# Nanobody design review: a Sphingomonas DUF5818 protein

The target is a DUF5818 domain-containing protein from Sphingomonas, possibly a single domain of it.

Target sequence: MLMIGAWIDETGTLIRNGDSFAFRRDLGGRYALELRCTPAGLVEQRVRLIGTLVGDNLVNADGVTPA

Starting nanobody, numbered sequentially along the chain: QVQLVESGGGLVQPGGSLRLSCVASGFTVSEYSINWFRQAPGKEREFVAGVSDIKGRQYYADSVKGRFTVSRDDAKNTVYLQMNSLKPEDTGVYYCKRFDIARMKALWGQGTQVTVSS

Here is the predicted structure of the unmutated complex.
């Protein structure tokens, strides 16, 4: 179990979940994301997620970039 | 040139309080998540608290929850860490950090020393 404050640098798929974003991990499971904005065209695409774990499967994202 | 500068550290007795400042230059602080880390001698840096670029939401490591408060003053381009009920275990150098996703590069301040000791 990762602790709050853990650095997240993972590849997976960016998913829109209503008004918010989620990240489907390549290793299984999902993160809910706090992500301010996304570059156009990345939803449903493979991305590299950089951020900090801040809750149960919740990542405060510094951002996503194409993977 | 972008920069983060920490200040406000010092020597304080257990149970005391300190307020740290992290002043940002060259960028708007509310556009990024700003995280506080600390490092005790011989240990790795550990997350302490952060303020998100999403509505200024605040996050805390379990070890400081209820004792520390992070906040942001957009007019002063500054993030604060109010540290109450300080313990010897809180001793270390405190850094603030921003991550630049476009350059895949962390920006760290120089740090400010906090010493909690009788």
């Amino acid at each position: 179990m990762l602790m709050i404050g853990a650095w997240i640098d993972e590849t997976g798929t960016l998913i829109r979940n209503g008004d918010s974003f989620a990240f489907r991990r390549d290793l299984g499971g999902r993160y809910a994301l706090e992500l301010r904005c996304t570059p156009a065209g990345l939803v449903e695409q493979r991305v590299r997620l950089i951020g900090t774990l801040v809750g149960d499967n919740l990542v405060n994202a510094d951002g996503v970039t194409p993977a | 040139q972008v920069q983060l500068v920490e200040s406000g550290g010092g020597l304080v007795q257990p149970g005391g309080s300190l307020r740290l400042s992290c002043v940002a230059s060259g960028f708007t602080v509310s556009e990024y998540s700003i995280n506080w880390f600390r490092q005790a001698p011989g240990k790795e840096r550990e997350f302490v608290a952060g303020v998100s670029d999403i509505k200024g939401r605040q996050y805390y490591a379990d070890s400081v929850k209820g004792r520390f408060t992070v906040s942001r003053d957009d007019a002063k381009n500054t993030v604060y860490l109010q540290m109450n009920s300080l313990k010897p275990e809180d001793t270390g150098v405190y850094y603030c950090k921003r991550f630049d996703i476009a350059r895949m590069k962390a920006l760290w301040g120089q740090g400010t020393q906090v010493t909690v000791s009788s």

All structures and binding effects here are computed predictions, not experimental measurements.

## Step 1: leucine in place of Ile101

There is reason to expect that leucine in place of the binder's Ile101 makes binding weaker. Both side chains reach from CDR3 to the target's Ile50, Gly63 and Thr65, so the contacts do not explain the loss. Isoleucine branches nearer the backbone and may fit this surface more closely.

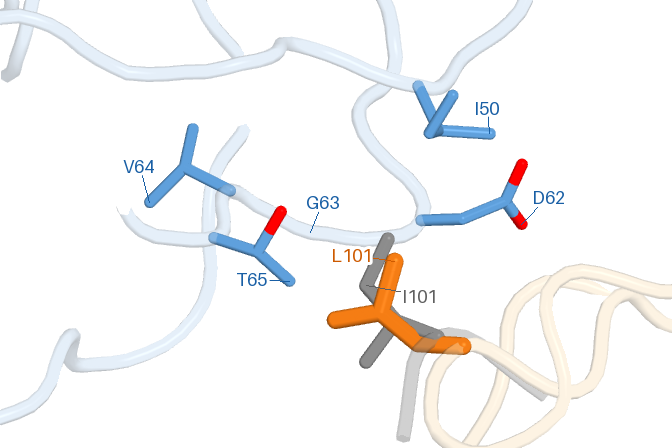
Leucine (new, orange) in place of Ile101 (old, gray), beside target Ile50, Gly63 and Thr65 (blue). Each close-up shows one of several predicted models, with close polar atoms joined by dashes; the discussion ignores those that don't recur across predictions.

## Step 2: threonine in place of Ile54, glycine in place of Tyr59

Together, these CDR2 changes make for a much worse predicted binder, with no reliable placement on the target. Binder Ile54 lies against target Glu34 and Arg36, and Tyr59 against target Val54 and Asn60. Both changes remove nonpolar surface, and their effects cannot be separated.

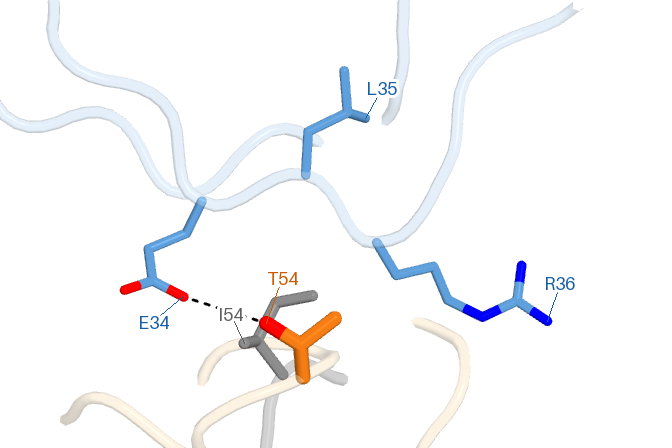
Threonine in place of Ile54, with target Glu34, Leu35 and Arg36.

## Step 3: histidine in place of Tyr59, tyrosine in place of Ile101

Predicted affinity for this variant drops sharply, and its position becomes uncertain. Histidine offers target Val54 a smaller, more polar ring, while tyrosine may crowd the surface around target Gly63. Either could be responsible.

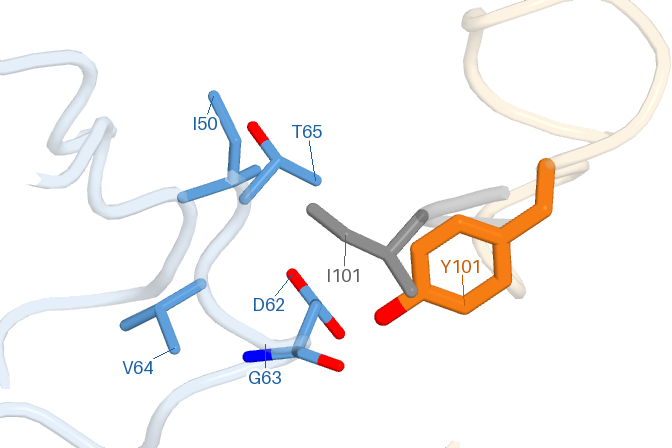
Tyrosine in place of Ile101, overlaid on the earlier pose near target Ile50 and Gly63.

## Step 4: asparagine in place of Tyr59, leucine in place of Phe99

This pair is expected to make binding far weaker, leaving no dependable complex. Phe99, in CDR3, rests against target Trp7, Ile50 and Asp62. Two aromatic rings disappear at once, which plausibly costs packing at both sites.

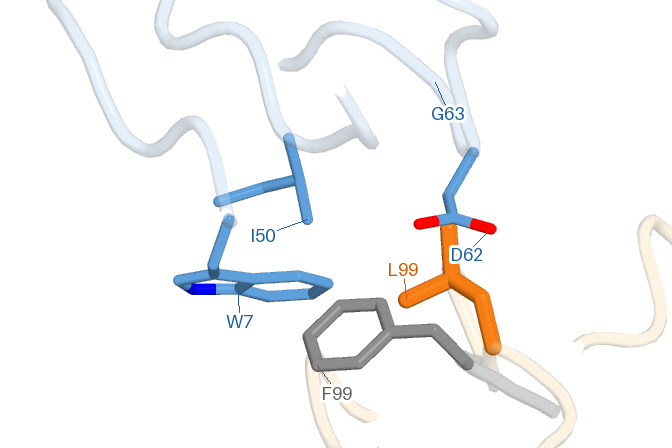
Leucine in place of Phe99, overlaid on the earlier pose near target Trp7, Ile50 and Asp62.

## Step 5: valine in place of Tyr59

Valine here makes for a much worse predicted binder, without a settled pose. This change stands alone, so it shows that Tyr59 matters in itself. Valine is hydrophobic but probably too short to cover target Val54 and Asn60.

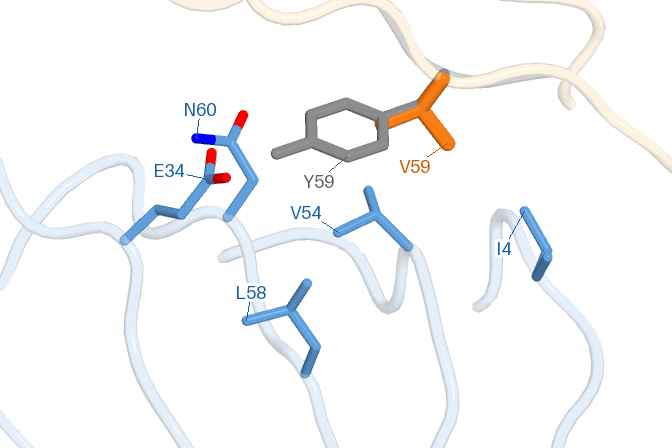
Valine in place of Tyr59, overlaid on the earlier pose near target Val54 and Asn60.

## Step 6: serine in place of Ile101

Predicted affinity for the serine variant falls steeply, and its binding mode is unresolved. A small hydroxyl side chain seems a poor substitute for isoleucine's hydrocarbon against target Ile50 and Gly63.

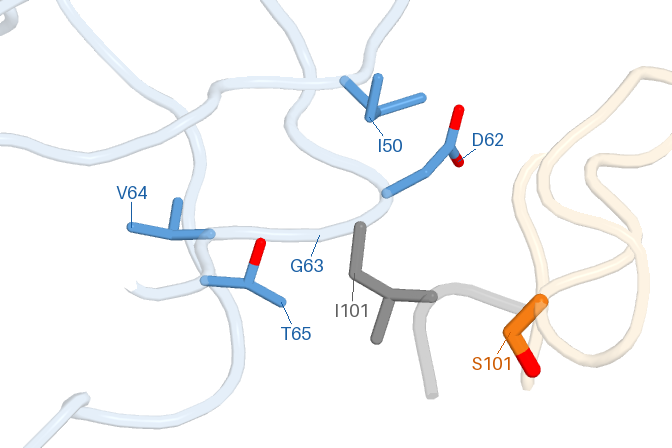
Serine in place of Ile101, with target Ile50, Gly63 and Thr65.

## Step 7: valine in place of Ile54, leucine in place of Met104

There is reason to expect that these changes make binding stronger. The binder's Val54 keeps target Glu34 and Arg36 and adds Leu35, while Ile101 gains target Val64. In CDR3, Met104 lies against target Arg48 and Ile50, whereas leucine only grazes those two and Thr65.

The smaller side chains may let the binder settle closer, though neither can take the credit alone. Both carry forward into the best design so far.

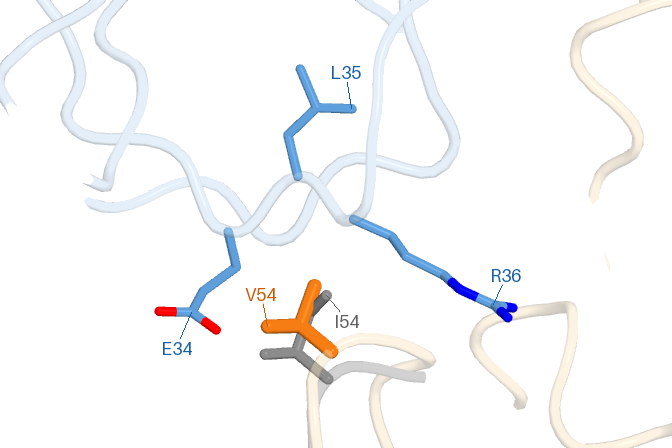
Valine in place of Ile54, with target Glu34, Leu35 and Arg36.

## Step 8: arginine in place of Phe99

Against the target, arginine makes for a far worse predicted binder that cannot be placed reliably. Although target Asp62 offers an opposite charge, Trp7 and Ile50 probably favor a flat, nonpolar ring.

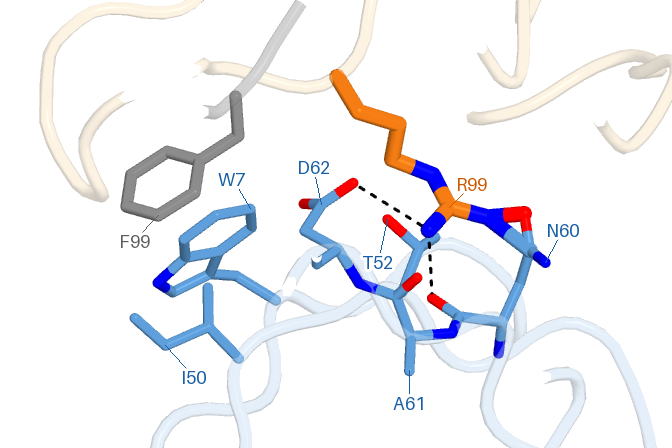
Arginine in place of Phe99, with target Trp7, Ile50 and Asp62.

## Step 9: arginine in place of Tyr59, leucine in place of Phe99

Predicted affinity goes down sharply, and no clear pose emerges. The rings facing target Val54 and Trp7 are both removed. As in step 4, leucine accompanies the loss of Tyr59, so its own effect is unknown.

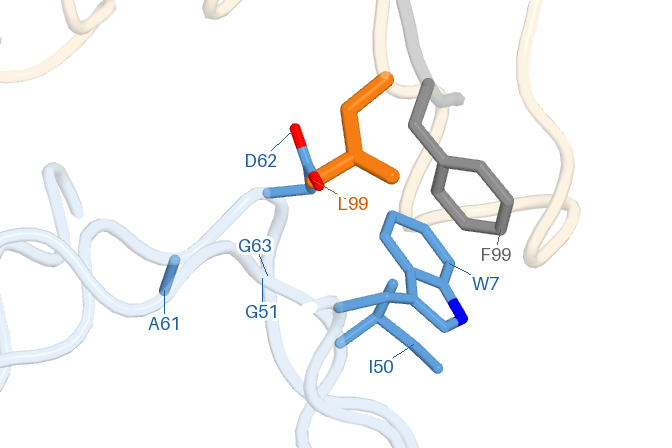
Leucine in place of Phe99, overlaid on the earlier pose near target Trp7, Ile50 and Asp62.

## Step 10: leucine in place of Ile101, arginine in place of Lys105

These CDR3 changes are expected to make binding much weaker. Leucine keeps target Ile50, Gly63 and Thr65 but loses Val64, and the binder's framework Phe47 loses target Thr52. Neither side chain at 105 touches the target consistently. Step 1 casts suspicion on leucine, but an indirect effect of arginine remains possible.

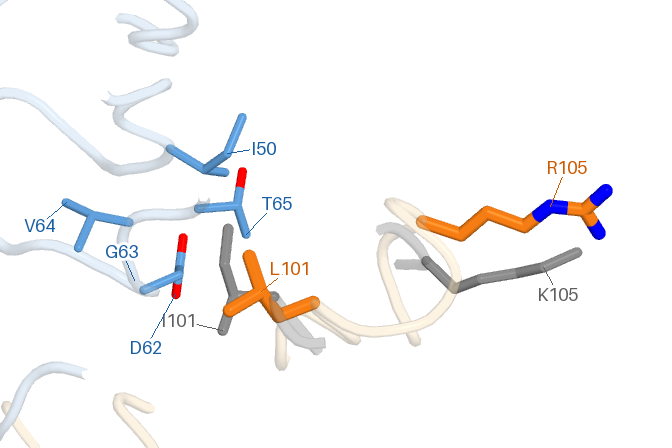
Leucine in place of Ile101 and arginine in place of Lys105, with target Ile50, Gly63, Val64 and Thr65.

## Step 11: arginine in place of Leu104

Arginine here makes for a much worse predicted binder, with no trustworthy docking. Leu104 makes only light contact, but its neighbors include target Arg48 and Ile50. A positive charge may be repelled by the first and poorly accommodated by the second.

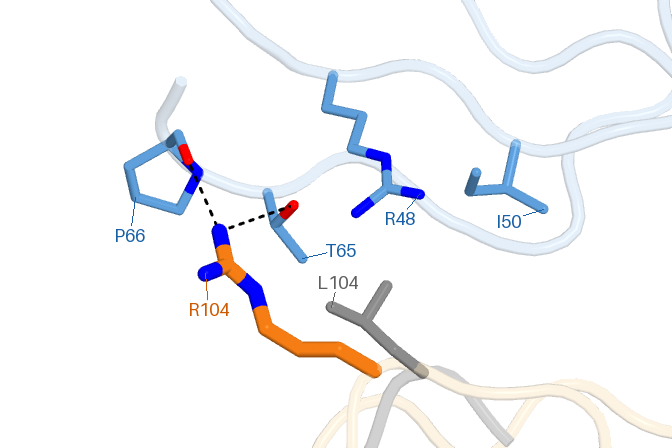
Arginine in place of Leu104, with target Arg48, Ile50 and Thr65.

## Step 12: leucine in place of Ser52, glutamine in place of Lys97

Predicted affinity for this variant falls a long way, and the pose is uncertain. Ser52, in CDR2, hydrogen-bonds to target Asn60, which leucine's side chain cannot do. Lys97, in CDR3, lies against target Trp7, and the shorter glutamine may lose that contact. Either loss could matter.

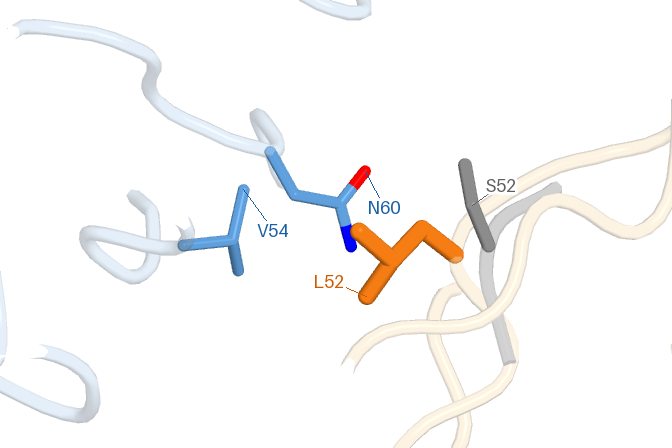
Leucine in place of Ser52, overlaid on the earlier pose near target Val54 and Asn60.

## Step 13: glutamate in place of Ser33

There is reason to expect that glutamate makes binding far weaker, with no well-defined complex. Ser33, in CDR1, hydrogen-bonds to target Asn60. Glutamate is longer and probably brings its negative charge too near target Asp62.

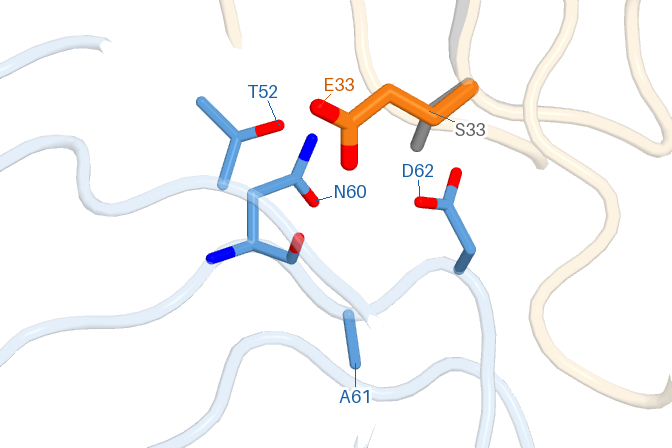
Glutamate in place of Ser33, overlaid on the earlier pose near target Asn60, Ala61 and Asp62.

## Step 14: aspartate in place of Ser33, threonine in place of Val54

This pair makes for a much worse predicted binder, whose placement is unreliable. Aspartate may also be repelled by target Asp62, while threonine puts a hydroxyl where the binder's valine meets target Glu34, Leu35 and Arg36. Their shares of the loss are unknown.

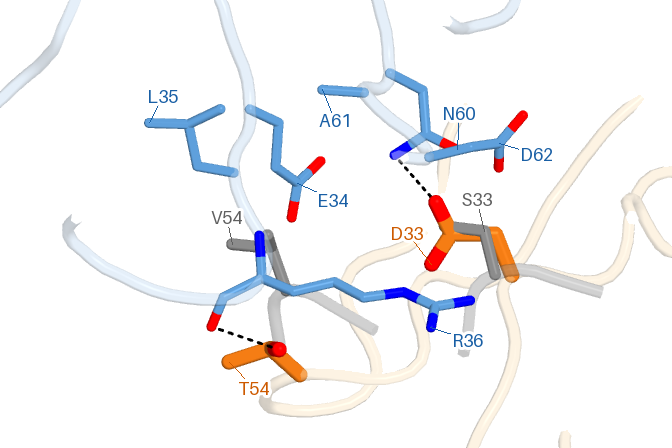
Aspartate in place of Ser33 and threonine in place of Val54, with target Glu34, Leu35, Arg36, Asn60 and Asp62.

## Step 15: arginine in place of Tyr59

Predicted affinity drops steeply, and the binder has no clear position. Arginine could in principle pair with target Glu34, but its flexible chain apparently cannot replace the ring against target Val54 and Asn60. This change alone could account for step 9.

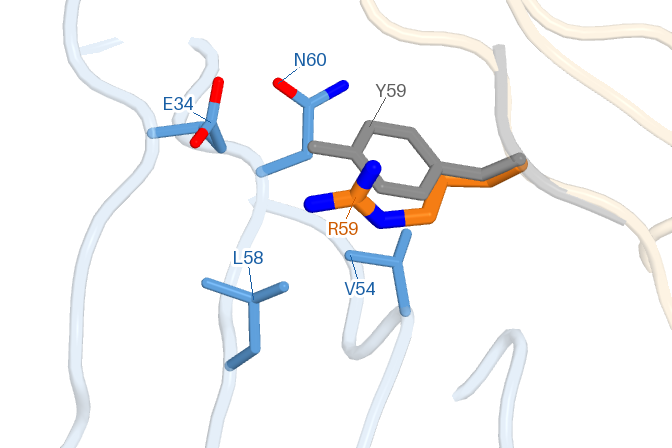
Arginine in place of Tyr59, overlaid on the earlier pose near target Glu34, Val54 and Asn60.

## Step 16: asparagine in place of Ser33

There is reason to expect that asparagine makes binding stronger. It trades serine's hydrogen bond to target Asn60 for bonds to the backbone of target Ala61 and to Asp62. A neutral amide can donate hydrogen bonds where the acidic side chains of steps 13 and 14 would meet a like charge, which may explain the difference. Asn33 joins the best design so far.

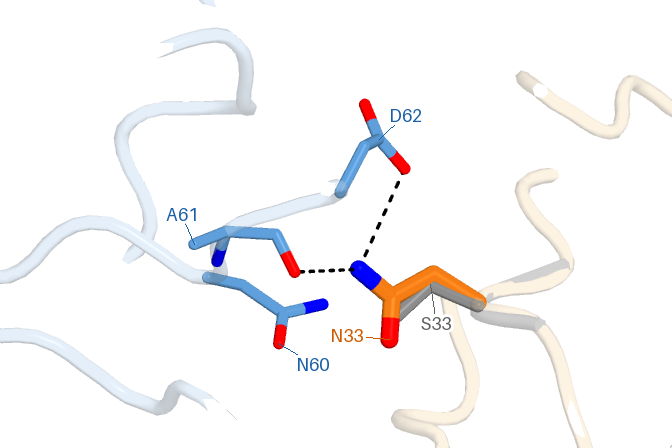
Asparagine in place of Ser33, with target Asn60, Ala61 and Asp62.

## Step 17: glycine in place of Arg57

Glycine at this CDR2 position makes for an essentially unchanged predicted binder. Arginine's packing and salt bridge with target Glu34 disappear, and Ile101 loses target Val64, while binder Glu31 gains target Arg36. The new contact may compensate, or the salt bridge may contribute little. Arg57 stays.

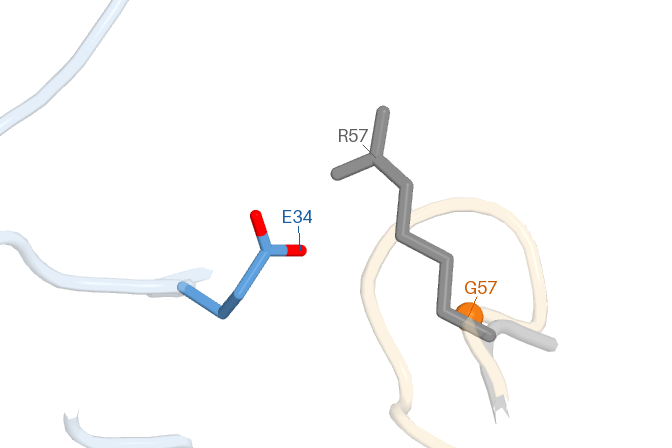
Glycine in place of Arg57, with target Glu34.

## Step 18: leucine in place of Tyr59

Predicted affinity for the leucine variant goes down sharply, with no dependable pose. In the best design so far, Tyr59 hydrogen-bonds to target Glu34 as well as covering target Val54 and Asn60. Leucine has neither hydroxyl nor ring, and hydrophobicity alone again seems insufficient.

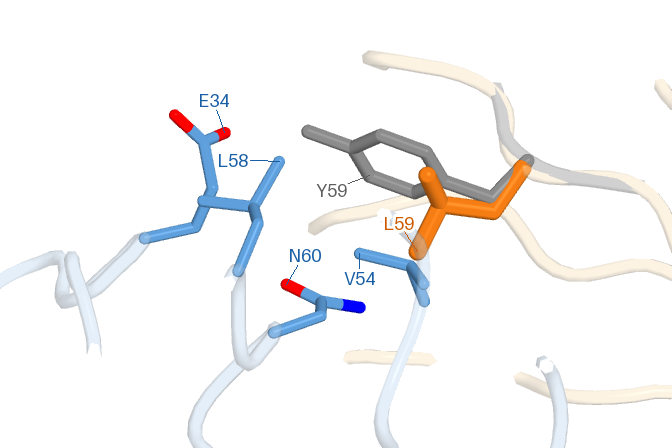
Leucine in place of Tyr59, overlaid on the earlier pose near target Glu34, Val54 and Asn60.

## Step 19: aspartate in place of Val54, phenylalanine in place of Tyr59

These changes are expected to make binding weaker. Aspartate still touches target Arg36 but loses Leu35 and sits near the like charge of Glu34. Phenylalanine lies against target Glu34, Val54 and Asn60 without tyrosine's hydrogen bond, and binder Ser52 loses its bond to Asn60.

The cost cannot be assigned to one change. Still, this is the only replacement of Tyr59 that retains a defined pose, which suggests the six-membered ring matters.

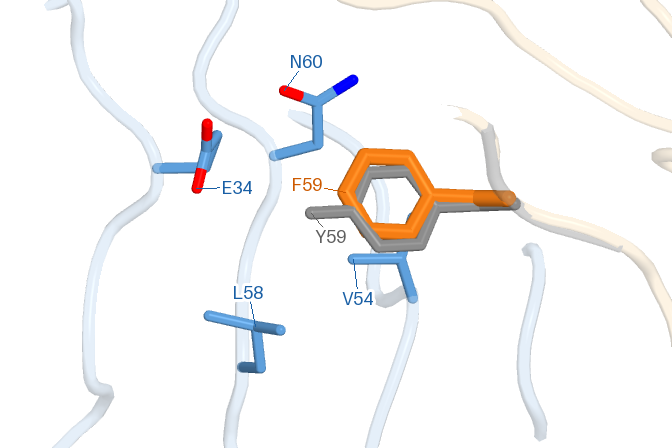
Phenylalanine in place of Tyr59, with target Glu34, Val54 and Asn60.

## The final design

The best design overall comes from step 16, with asparagine in place of Ser33, valine in place of Ile54 and leucine in place of Met104. It is predicted to bind far better than the starting nanobody, and its interface is modelled with confidence.

Final sequence: QVQLVESGGGLVQPGGSLRLSCVASGFTVSEYNINWFRQAPGKEREFVAGVSDVKGRQYYADSVKGRFTVSRDDAKNTVYLQMNSLKPEDTGVYYCKRFDIARLKALWGQGTQVTVSS

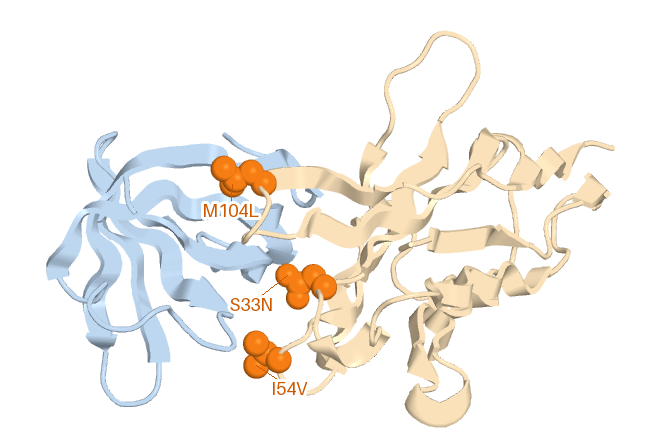
The final complex, with the target pale blue, the binder pale orange and side chains that differ from the start as orange spheres.

## What this target wants

The predictions favor a nonpolar and aromatic core on the binder: Tyr59 against target Val54 and Asn60, Phe99 against target Trp7 and Ile50, and Ile101 against target Ile50, Gly63 and Val64. Framework Phe47 covers target Ile4, Gly5 and Thr52, but is never varied.

Around that core, they favor neutral hydrogen-bonding groups: Asn33 to target Ala61 and Asp62, Ser52 to target Asn60, and the Tyr59 hydroxyl to target Glu34. Compact hydrophobic residues appear to suit binder positions 54 and 104, though valine and leucine are supported only as a pair. The salt bridge from Arg57 looks dispensable.

The predictions argue against giving up the ring at binder position 59, leucine or serine at 101, arginine at 99 or 104, and glutamate at 33. Aspartate at 33 and polar residues at 54 are also suspect, although they appear only alongside other changes.